Interviewer: A tyrosine on a strand of the CRISPR-associated endoribonuclease Cas2 meets every CDR loop of this nanobody.

The Cas2 target is: MFIILVYDVGEKRVAKVLKICRKYLTWVQNSVLEGEISAANFKKLKLELKRVIDEDEDSVIFYILRTTKYSERQSMGIKKGGDELFI

The starting binder is: EVQLVESGGRLVRTGGSLRLSCAASGFTRPISMDGWFRQAPGKEREVVAAIFKERGATWHADFVKGRFTISRDNAKNTVYLQMNSLKPEDTAVYYCAAVEETDSELIEESELYWGQGTQVTVSS

Predicted complex (target, then binder):
């Protein structure tokens, strides 16, 4: 699934939050990351963020959206299995 | 009743410019995100650009970066898409979409309100 992550996090925590998010997603600009993520990795990302954020003053919002970019990636993955790419 | 009304779609030549507008009304809570999506013939609808309540942060799809710019006029409850350097592959129906604030950290595409769409056609 494709997500856009938008955060508003206190300056003491922002570096750690960004470090966690960049394990799963691509940094786009101030407070915004994007990428395709599996359901399993999405659960991991949420758990890791929960350990760091201050739920009273921090905000992290996930937008689950659709893009054709990741449909094309899926096709490439099928061809890559078993060395057929060279053909 | 929530309404999103797009305008500005038309036929333009390759390299041309166009500005789309979307007027929003009927929301009872603040908007968390609004933006533009497009659907080309035979393709799934895809996100083009978005603007978020969080510090007014913006997002643009890679295929439009440097060419399209999203902006909002909060006084008019209107979001714009400035489209420059248009290409034939930008031909699509462009939809305005928006979602209200919720208590959830997760917002899905099924929660969006949608406009009727406006046709943009880019000729070669």
């Amino acid at each position: 699934m494709f997500i856009i992550l938008v955060y508003d996090v206190g300056e003491k925590r922002v570096a750690k939050v960004l470090k966690i998010c960049r394990k799963y997603l691509t940094w786009v600009q101030n407070s915004v990351l994007e990428g395709e993520i599996s359901a399993a990795n999405f659960k991991k990302l949420k758990l890791e963020l929960k350990r760091v954020i201050d739920e009273d003053e921090d905000s992290v919002i996930f937008y689950i959206l659709r893009t054709t970019k990741y449909s094309e990636r899926q096709s490439m993955g099928i061809k890559k299995g078993g060395d057929e790419l060279f053909i | 009743e929530v309404q999103l009304v797009e305008s500005g779609g038309r036929l333009v030549r390759t390299g041309g410019s166009l500005r789309l507008s979307c007027a929003a009304s009927g929301f009872t809570r603040p908007i968390s995100m609004d933006g533009w999506f497009r659907q080309a013939p035979g393709k799934e609808r895809e996100v083009v650009a978005a603007i978020f309540k969080e510090r007014g942060a913006t997002w643009h799809a890679d295929f439009v970066k440097g060419r399209f710019t999203i902006s909002r006029d909060n006084a008019k409850n209107t979001v714009y898409l400035q489209m420059n350097s248009l290409k034939p592959e930008d031909t699509a129906v462009y939809y305005c979409a928006a979602v209200e604030e919720t208590d959830s950290e997760l917002i899905e595409e099924s929660e969006l309100y949608w406009g009727q769409g406006t046709q943009v056609t880019v000729s070669s």

How do they fit together?

Designer: Every structure and binding effect here comes from computation, not measurement. With each chain numbered sequentially, rather than by an antibody scheme, that tyrosine is target Tyr63. The binder's CDR1 touches it, CDR2 covers the neighbouring hydrophobic surface around target Ile4 and Val6, and CDR3 pairs its backbone with target Phe62 and Ile64. Each design is compared with the incumbent, the best so far, initially the starting binder.

Interviewer: What does A57F do in CDR2?

Designer: It ranks about level with the start and is not kept. Binder Ala57 only grazes target Gln29, Asn30 and Val32, while phenylalanine rests against Asn30, Ser31 and Val32. Covering this partly polar patch with a ring apparently adds little.

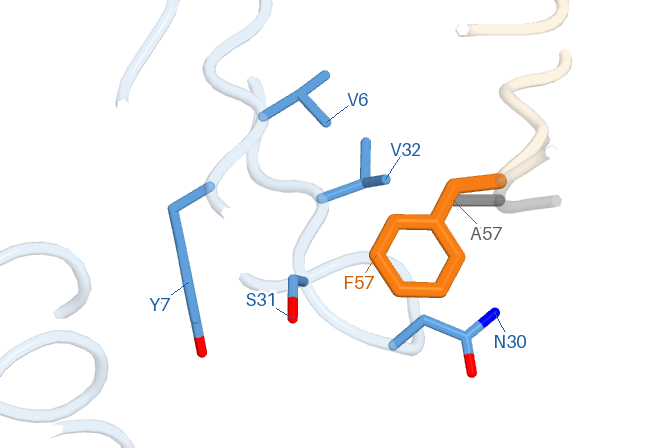
A57F, with the old side chain gray, the new one orange, and target residues including Asn30, Ser31 and Val32 blue. These views use one predicted model apiece and draw its polar contacts as dashes; the text counts only contacts that most of the models share.

Interviewer: And F52L, in the same loop?

Designer: That design ranks far lower. Binder Phe52 lies against target Ile4, Val6 and Tyr63. Leucine is also hydrophobic, but smaller and not flat, so it may fill that space poorly. The variant cannot be placed reliably, leaving its contacts unknown.

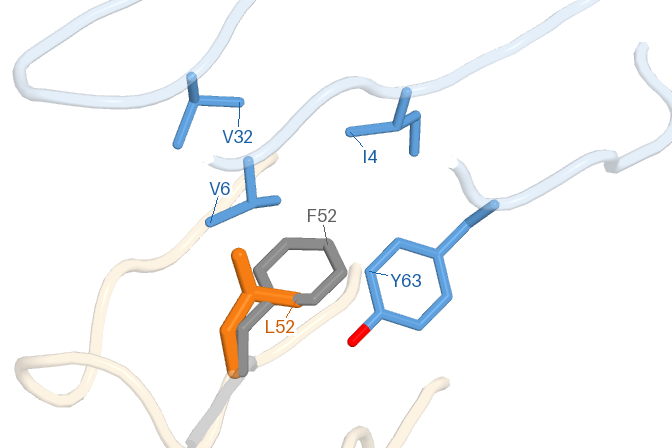
F52L laid onto the earlier design's pose, beside target Ile4, Val6, Val32 and Tyr63.

Interviewer: What about reversing a CDR3 charge with E105R?

Designer: Predicted binding is essentially unchanged, so the start stays. Binder Glu105 leans on target Phe62 and pairs with its backbone. Arginine loses the packing but keeps the pairing, which may be why the swap is tolerated.

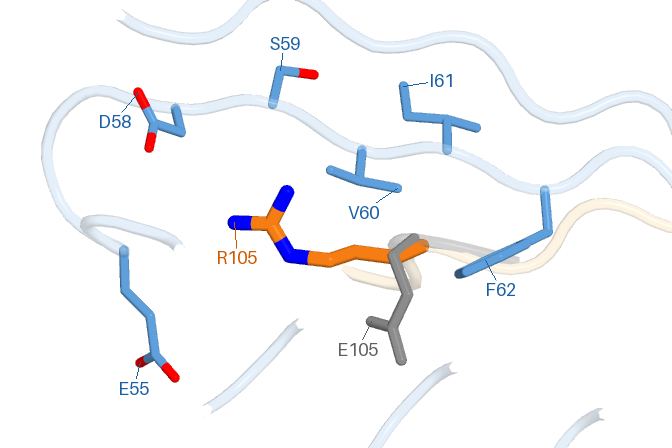
E105R near target Val60, Ile61 and Phe62.

Interviewer: How do V99F and I107Y fare together in CDR3?

Designer: The pair underperforms in silico. Binder Val99 just brushes target Tyr63, while binder Ile107 sits against Ile61 and Tyr63 and bonds to the backbone of Phe62 and Ile64. Larger rings might crowd this area, but the variant has no dependable pose, and neither substitution can be singled out.

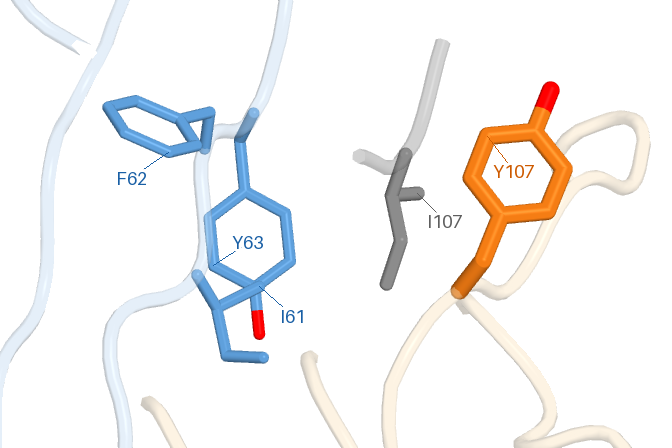
I107Y laid onto the earlier design's pose, with target Ile61, Phe62 and Tyr63.

Interviewer: What happens with L106E, also in CDR3?

Designer: It ranks higher and becomes the incumbent. Binder Leu106 touches target Phe42, Phe62 and Ile64. Glutamate gives up Ile64, still lies against the phenylalanines, and forms a salt bridge with Lys46 on the target helix. It probably suits this spot because its methylene groups can meet the rings while its charged tip reaches the lysine. Binder Asp62 also gains packing against target Lys69.

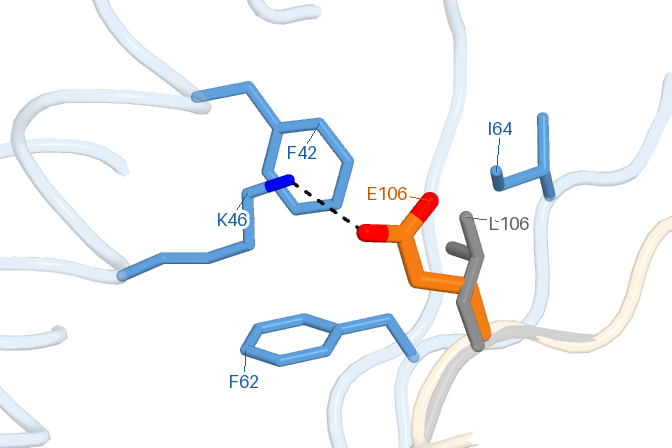
L106E among target Phe42, Lys46, Phe62 and Ile64.

Interviewer: And S32D, in CDR1?

Designer: It is predicted to bind more weakly. Binder Ser32 hydrogen-bonds to target Tyr63 through its backbone and its hydroxyl. Aspartate still bonds to and touches the tyrosine, but the backbone bond goes, suggesting that small, neutral serine fits better. Elsewhere, binder Glu54 comes near the like charge of target Asp8, and binder Glu44 loses its packing against target Arg66.

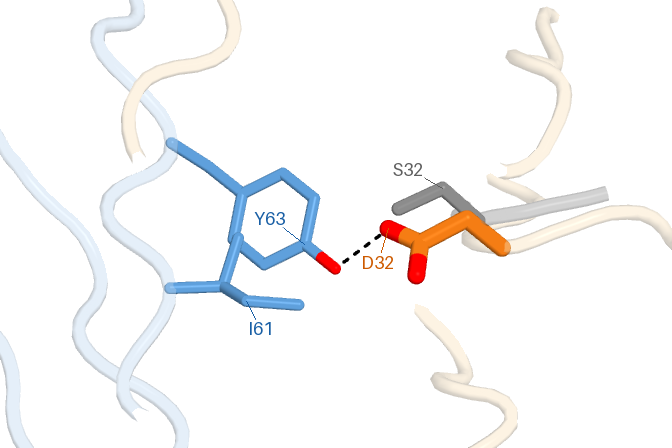
S32D beside target Ile61 and Tyr63.

Interviewer: What does F52L do with L106E in place?

Designer: It again underperforms in silico by a wide margin. The ring that meets target Ile4, Val6 and Tyr63 is gone, and no trustworthy pose shows what leucine does instead.

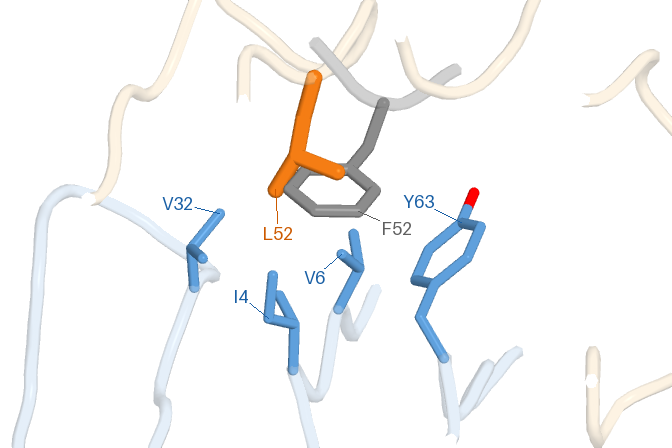
F52L with target Ile4, Val6, Val32 and Tyr63.

Interviewer: How about E54L in CDR2?

Designer: This design is predicted to bind more tightly, so the incumbent now carries E54L and L106E. Binder Glu54 lies against target Val6 and Asp8, placing acid beside acid. Leucine keeps those contacts and extends to Tyr7, Ser59 and Ile61, so the gain plausibly combines less repulsion with fuller packing. Binder Arg55 also gains a hydrogen bond to target Ser31 and binder Glu106 settles against Lys46, while binder Thr58 loses a hydrogen bond to target Gln29.

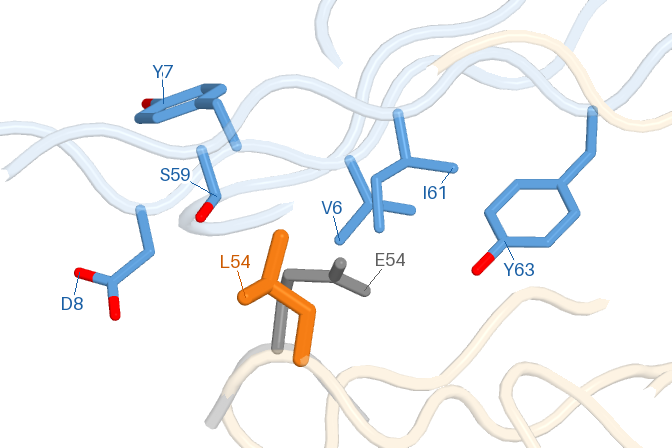
E54L among target Val6, Tyr7, Asp8, Ser59 and Ile61.

Interviewer: What if F52L comes with E108I in CDR3?

Designer: The combination ranks lower. Binder Leu52 keeps target Val6 and Tyr63 but trades Ile4 for Val32. Binder Ile108 rests on target Ile64, just as the glutamate does. The contacts point toward position 52, though this pair alone cannot separate the effects.

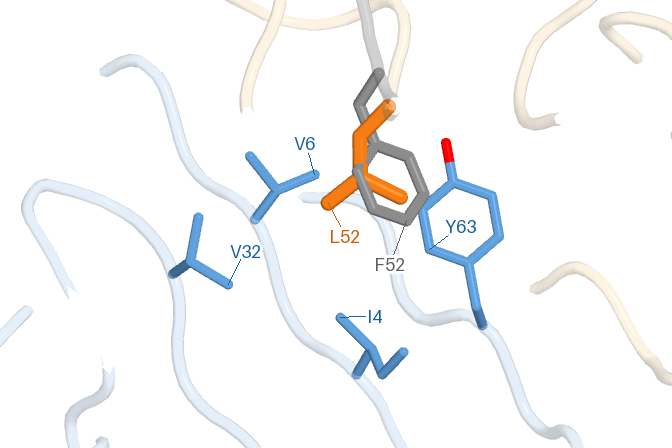
F52L from the paired design, near target Ile4, Val6, Val32 and Tyr63.

Interviewer: And F52L alone, on this incumbent?

Designer: It ranks lower too, so this substitution is enough to cause a drop. Leucine again reaches target Val32 instead of Ile4. Binder Trp59 also loses its contact with target Val32, and binder Glu105 its packing against target Phe62. The phenyl ring may help seat the wider interface.

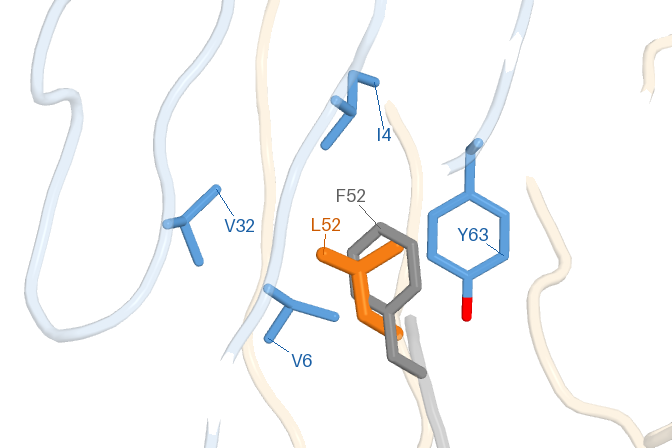
F52L alone, facing target Ile4, Val6, Val32 and Tyr63.

Interviewer: What comes of T58L in CDR2?

Designer: The ranking hardly moves, and the incumbent stands. Binder Thr58 here only skims target Gln29 and Val32. Leucine's backbone hydrogen-bonds to Gln29, while binder Glu105 loses its packing against target Phe62. The larger side chain appears to find nothing useful to cover.

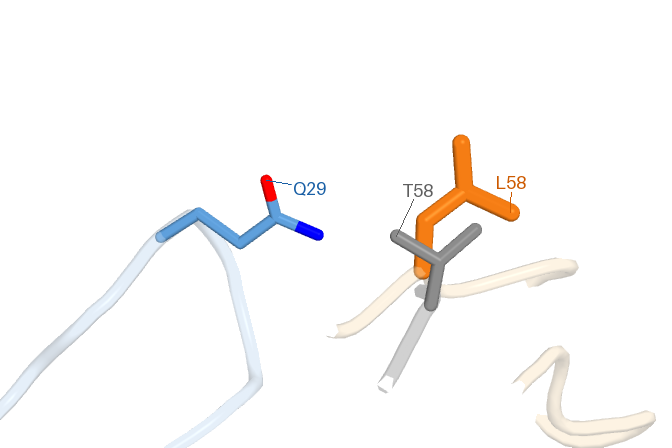
T58L next to target Gln29.

Interviewer: How does S32V in CDR1 do alongside E106I in CDR3?

Designer: Weaker binding is predicted. Valine lacks the hydroxyl of binder Ser32 and scarcely reaches target Tyr63. Binder Ile106 keeps target Phe42, Lys46 and Phe62 and adds Ile64, but cannot form the salt bridge. Each substitution removes polar bonding, so either or both could be responsible.

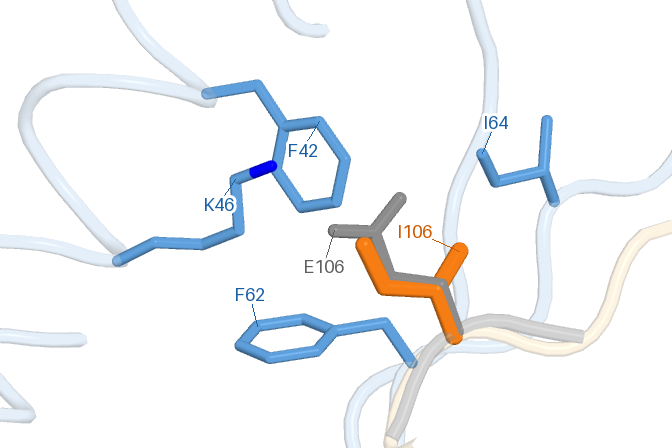
E106I with target Phe42, Lys46, Phe62 and Ile64.

Interviewer: And E105N with E108Y, both in CDR3?

Designer: Together they outperform the incumbent in silico, and both are carried forward. Binder Asn105 retains glutamate's packing and backbone pairing with target Phe62, and adds a hydrogen bond to the backbone of Val60. Binder Tyr108 lies on target Ile64, as its predecessor does. An amide can donate a hydrogen bond where a carboxylate cannot, and a ring may cover isoleucine better, but neither substitution is tested alone.

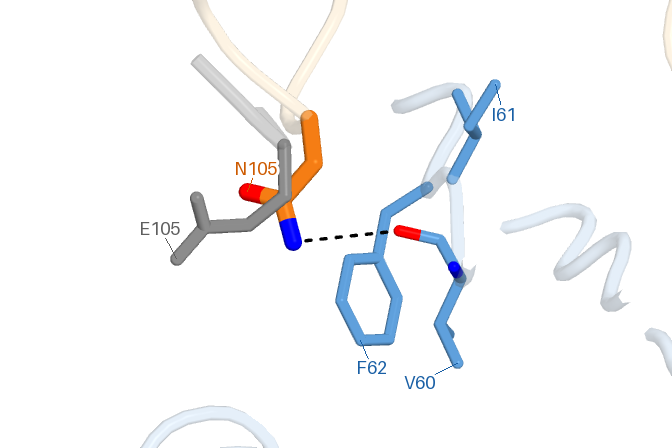
E105N along target Val60, Ile61 and Phe62.

Interviewer: What does F52W do in CDR2?

Designer: It ranks far below the incumbent. Tryptophan meets target Ile4, Val6 and Tyr63 as phenylalanine does, and even hydrogen-bonds to Tyr63, while binder Trp59 gains target Val28. However, binder Ser32 loses its backbone bond to Tyr63, and binder Leu54 loses target Ile61. The bulkier ring may be displacing its neighbours.

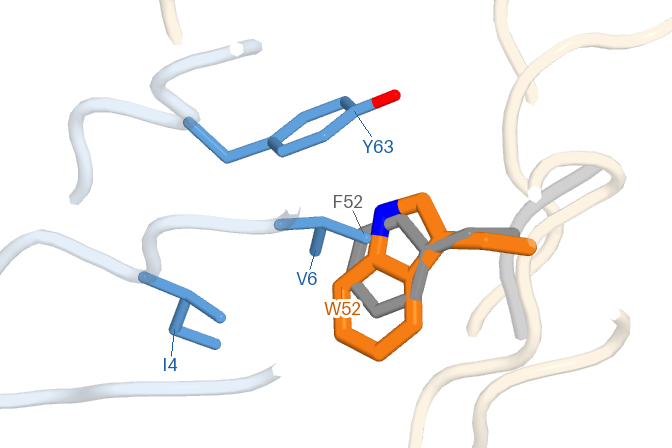
F52W against target Ile4, Val6 and Tyr63.

Interviewer: And tryptophan in CDR3, with E106W?

Designer: That underperforms in silico. Binder Trp106 still touches target Lys46, but loses the salt bridge and the packing against Phe42 and Phe62. The salt bridge from binder Arg55 to target Asp8 disappears too. This fits a preference for a slender acid over hydrophobic bulk at position 106.

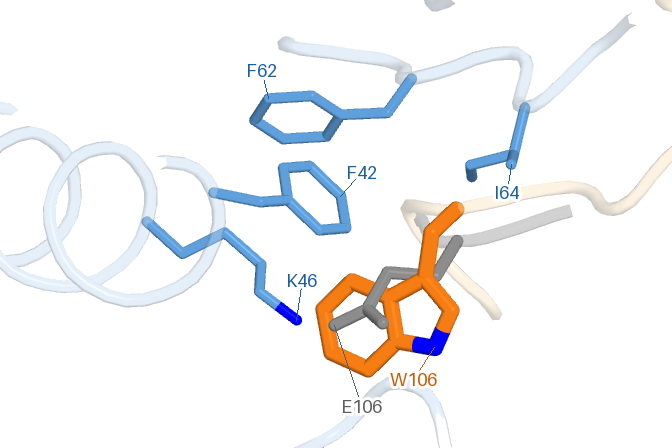
E106W near target Phe42, Lys46, Phe62 and Ile64.

Interviewer: What about L54Q and R55Y together in CDR2?

Designer: The design is predicted to bind more weakly. Of leucine's broad footprint, binder Gln54 retains only target Val6. Binder Tyr55 touches and hydrogen-bonds to target Asp8, but lacks arginine's salt bridge and its bond to Ser31. Binder Trp59 and Ile107 pick up target Val28 and Ile61 respectively, evidently without compensating. Lost packing at position 54 is a plausible cause, though it is not isolated.

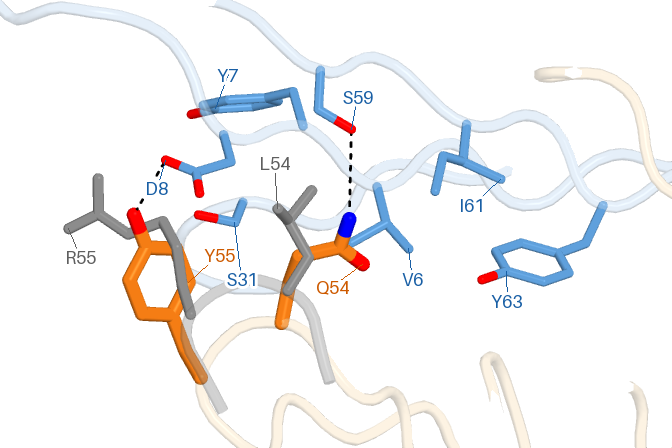
L54Q and R55Y with target Val6, Tyr7, Asp8, Ser31, Ser59 and Ile61.

Interviewer: How do R55N and T58A fare in that loop?

Designer: They rank about even with the incumbent and are not kept. Binder Asn55 gives up target Asp8 and bonds to the backbone of Tyr7 and Ser31. Binder Thr58 hydrogen-bonds to target Gln29 in this incumbent, whereas alanine makes no lasting contact. The pose shifts and binder Ile107 gains target Ile61, so gains may offset losses.

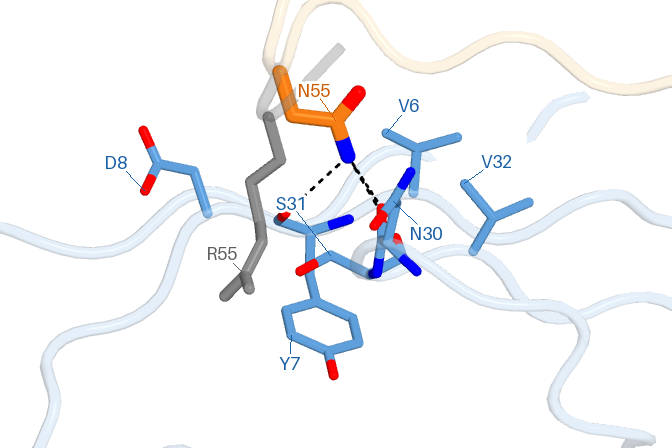
R55N near target Tyr7, Asp8 and Ser31.

Interviewer: Which design ranks highest overall?

Designer: The one carrying E54L, E105N, L106E and E108Y. It ranks far above the start, and its interface is predicted with confidence.

Its sequence is: EVQLVESGGRLVRTGGSLRLSCAASGFTRPISMDGWFRQAPGKEREVVAAIFKLRGATWHADFVKGRFTISRDNAKNTVYLQMNSLKPEDTAVYYCAAVEETDSNEIYESELYWGQGTQVTVSS

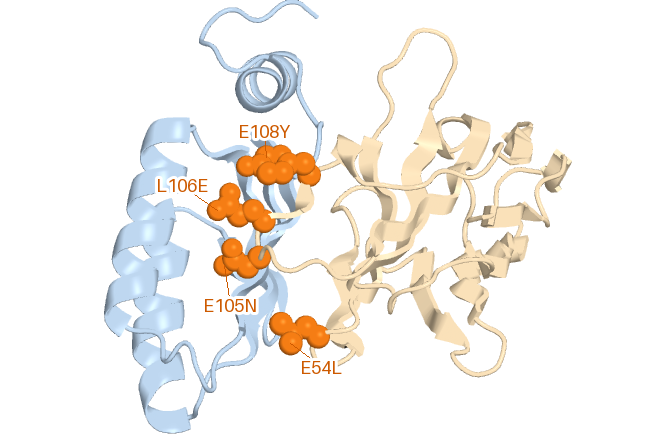
The whole final complex, with Cas2 pale blue, the binder pale orange, and the side chains from E54L, E105N, L106E and E108Y as orange spheres.

Interviewer: So what does this target want from a binder?

Designer: The predictions favor a closely fitted hydrophobic centre. That means phenylalanine at binder position 52, over target Ile4, Val6 and Tyr63, and leucine at 54, reaching from target Val6 to Ile61. Binder Trp59 adds packing nearby, though it is never varied. Around that centre, they favor a small hydrogen-bonding serine at 32 for target Tyr63, and glutamate at 106 for target Lys46.

In CDR3, the backbones of binder residues 105, 107 and 109 pair with the target strand, and Asn105 with Tyr108 is favored as a combination. Binder positions 55, 57 and 58 look more tolerant, at least of some substitutions.

The predictions disfavor shrinking or enlarging Phe52, placing an acid at 54 beside target Asp8 or at 32, exchanging Glu106 for a hydrophobic residue, and adding rings at 99 and 107 together. An extra contact seems to count for little when the side chain that makes it unsettles its neighbours.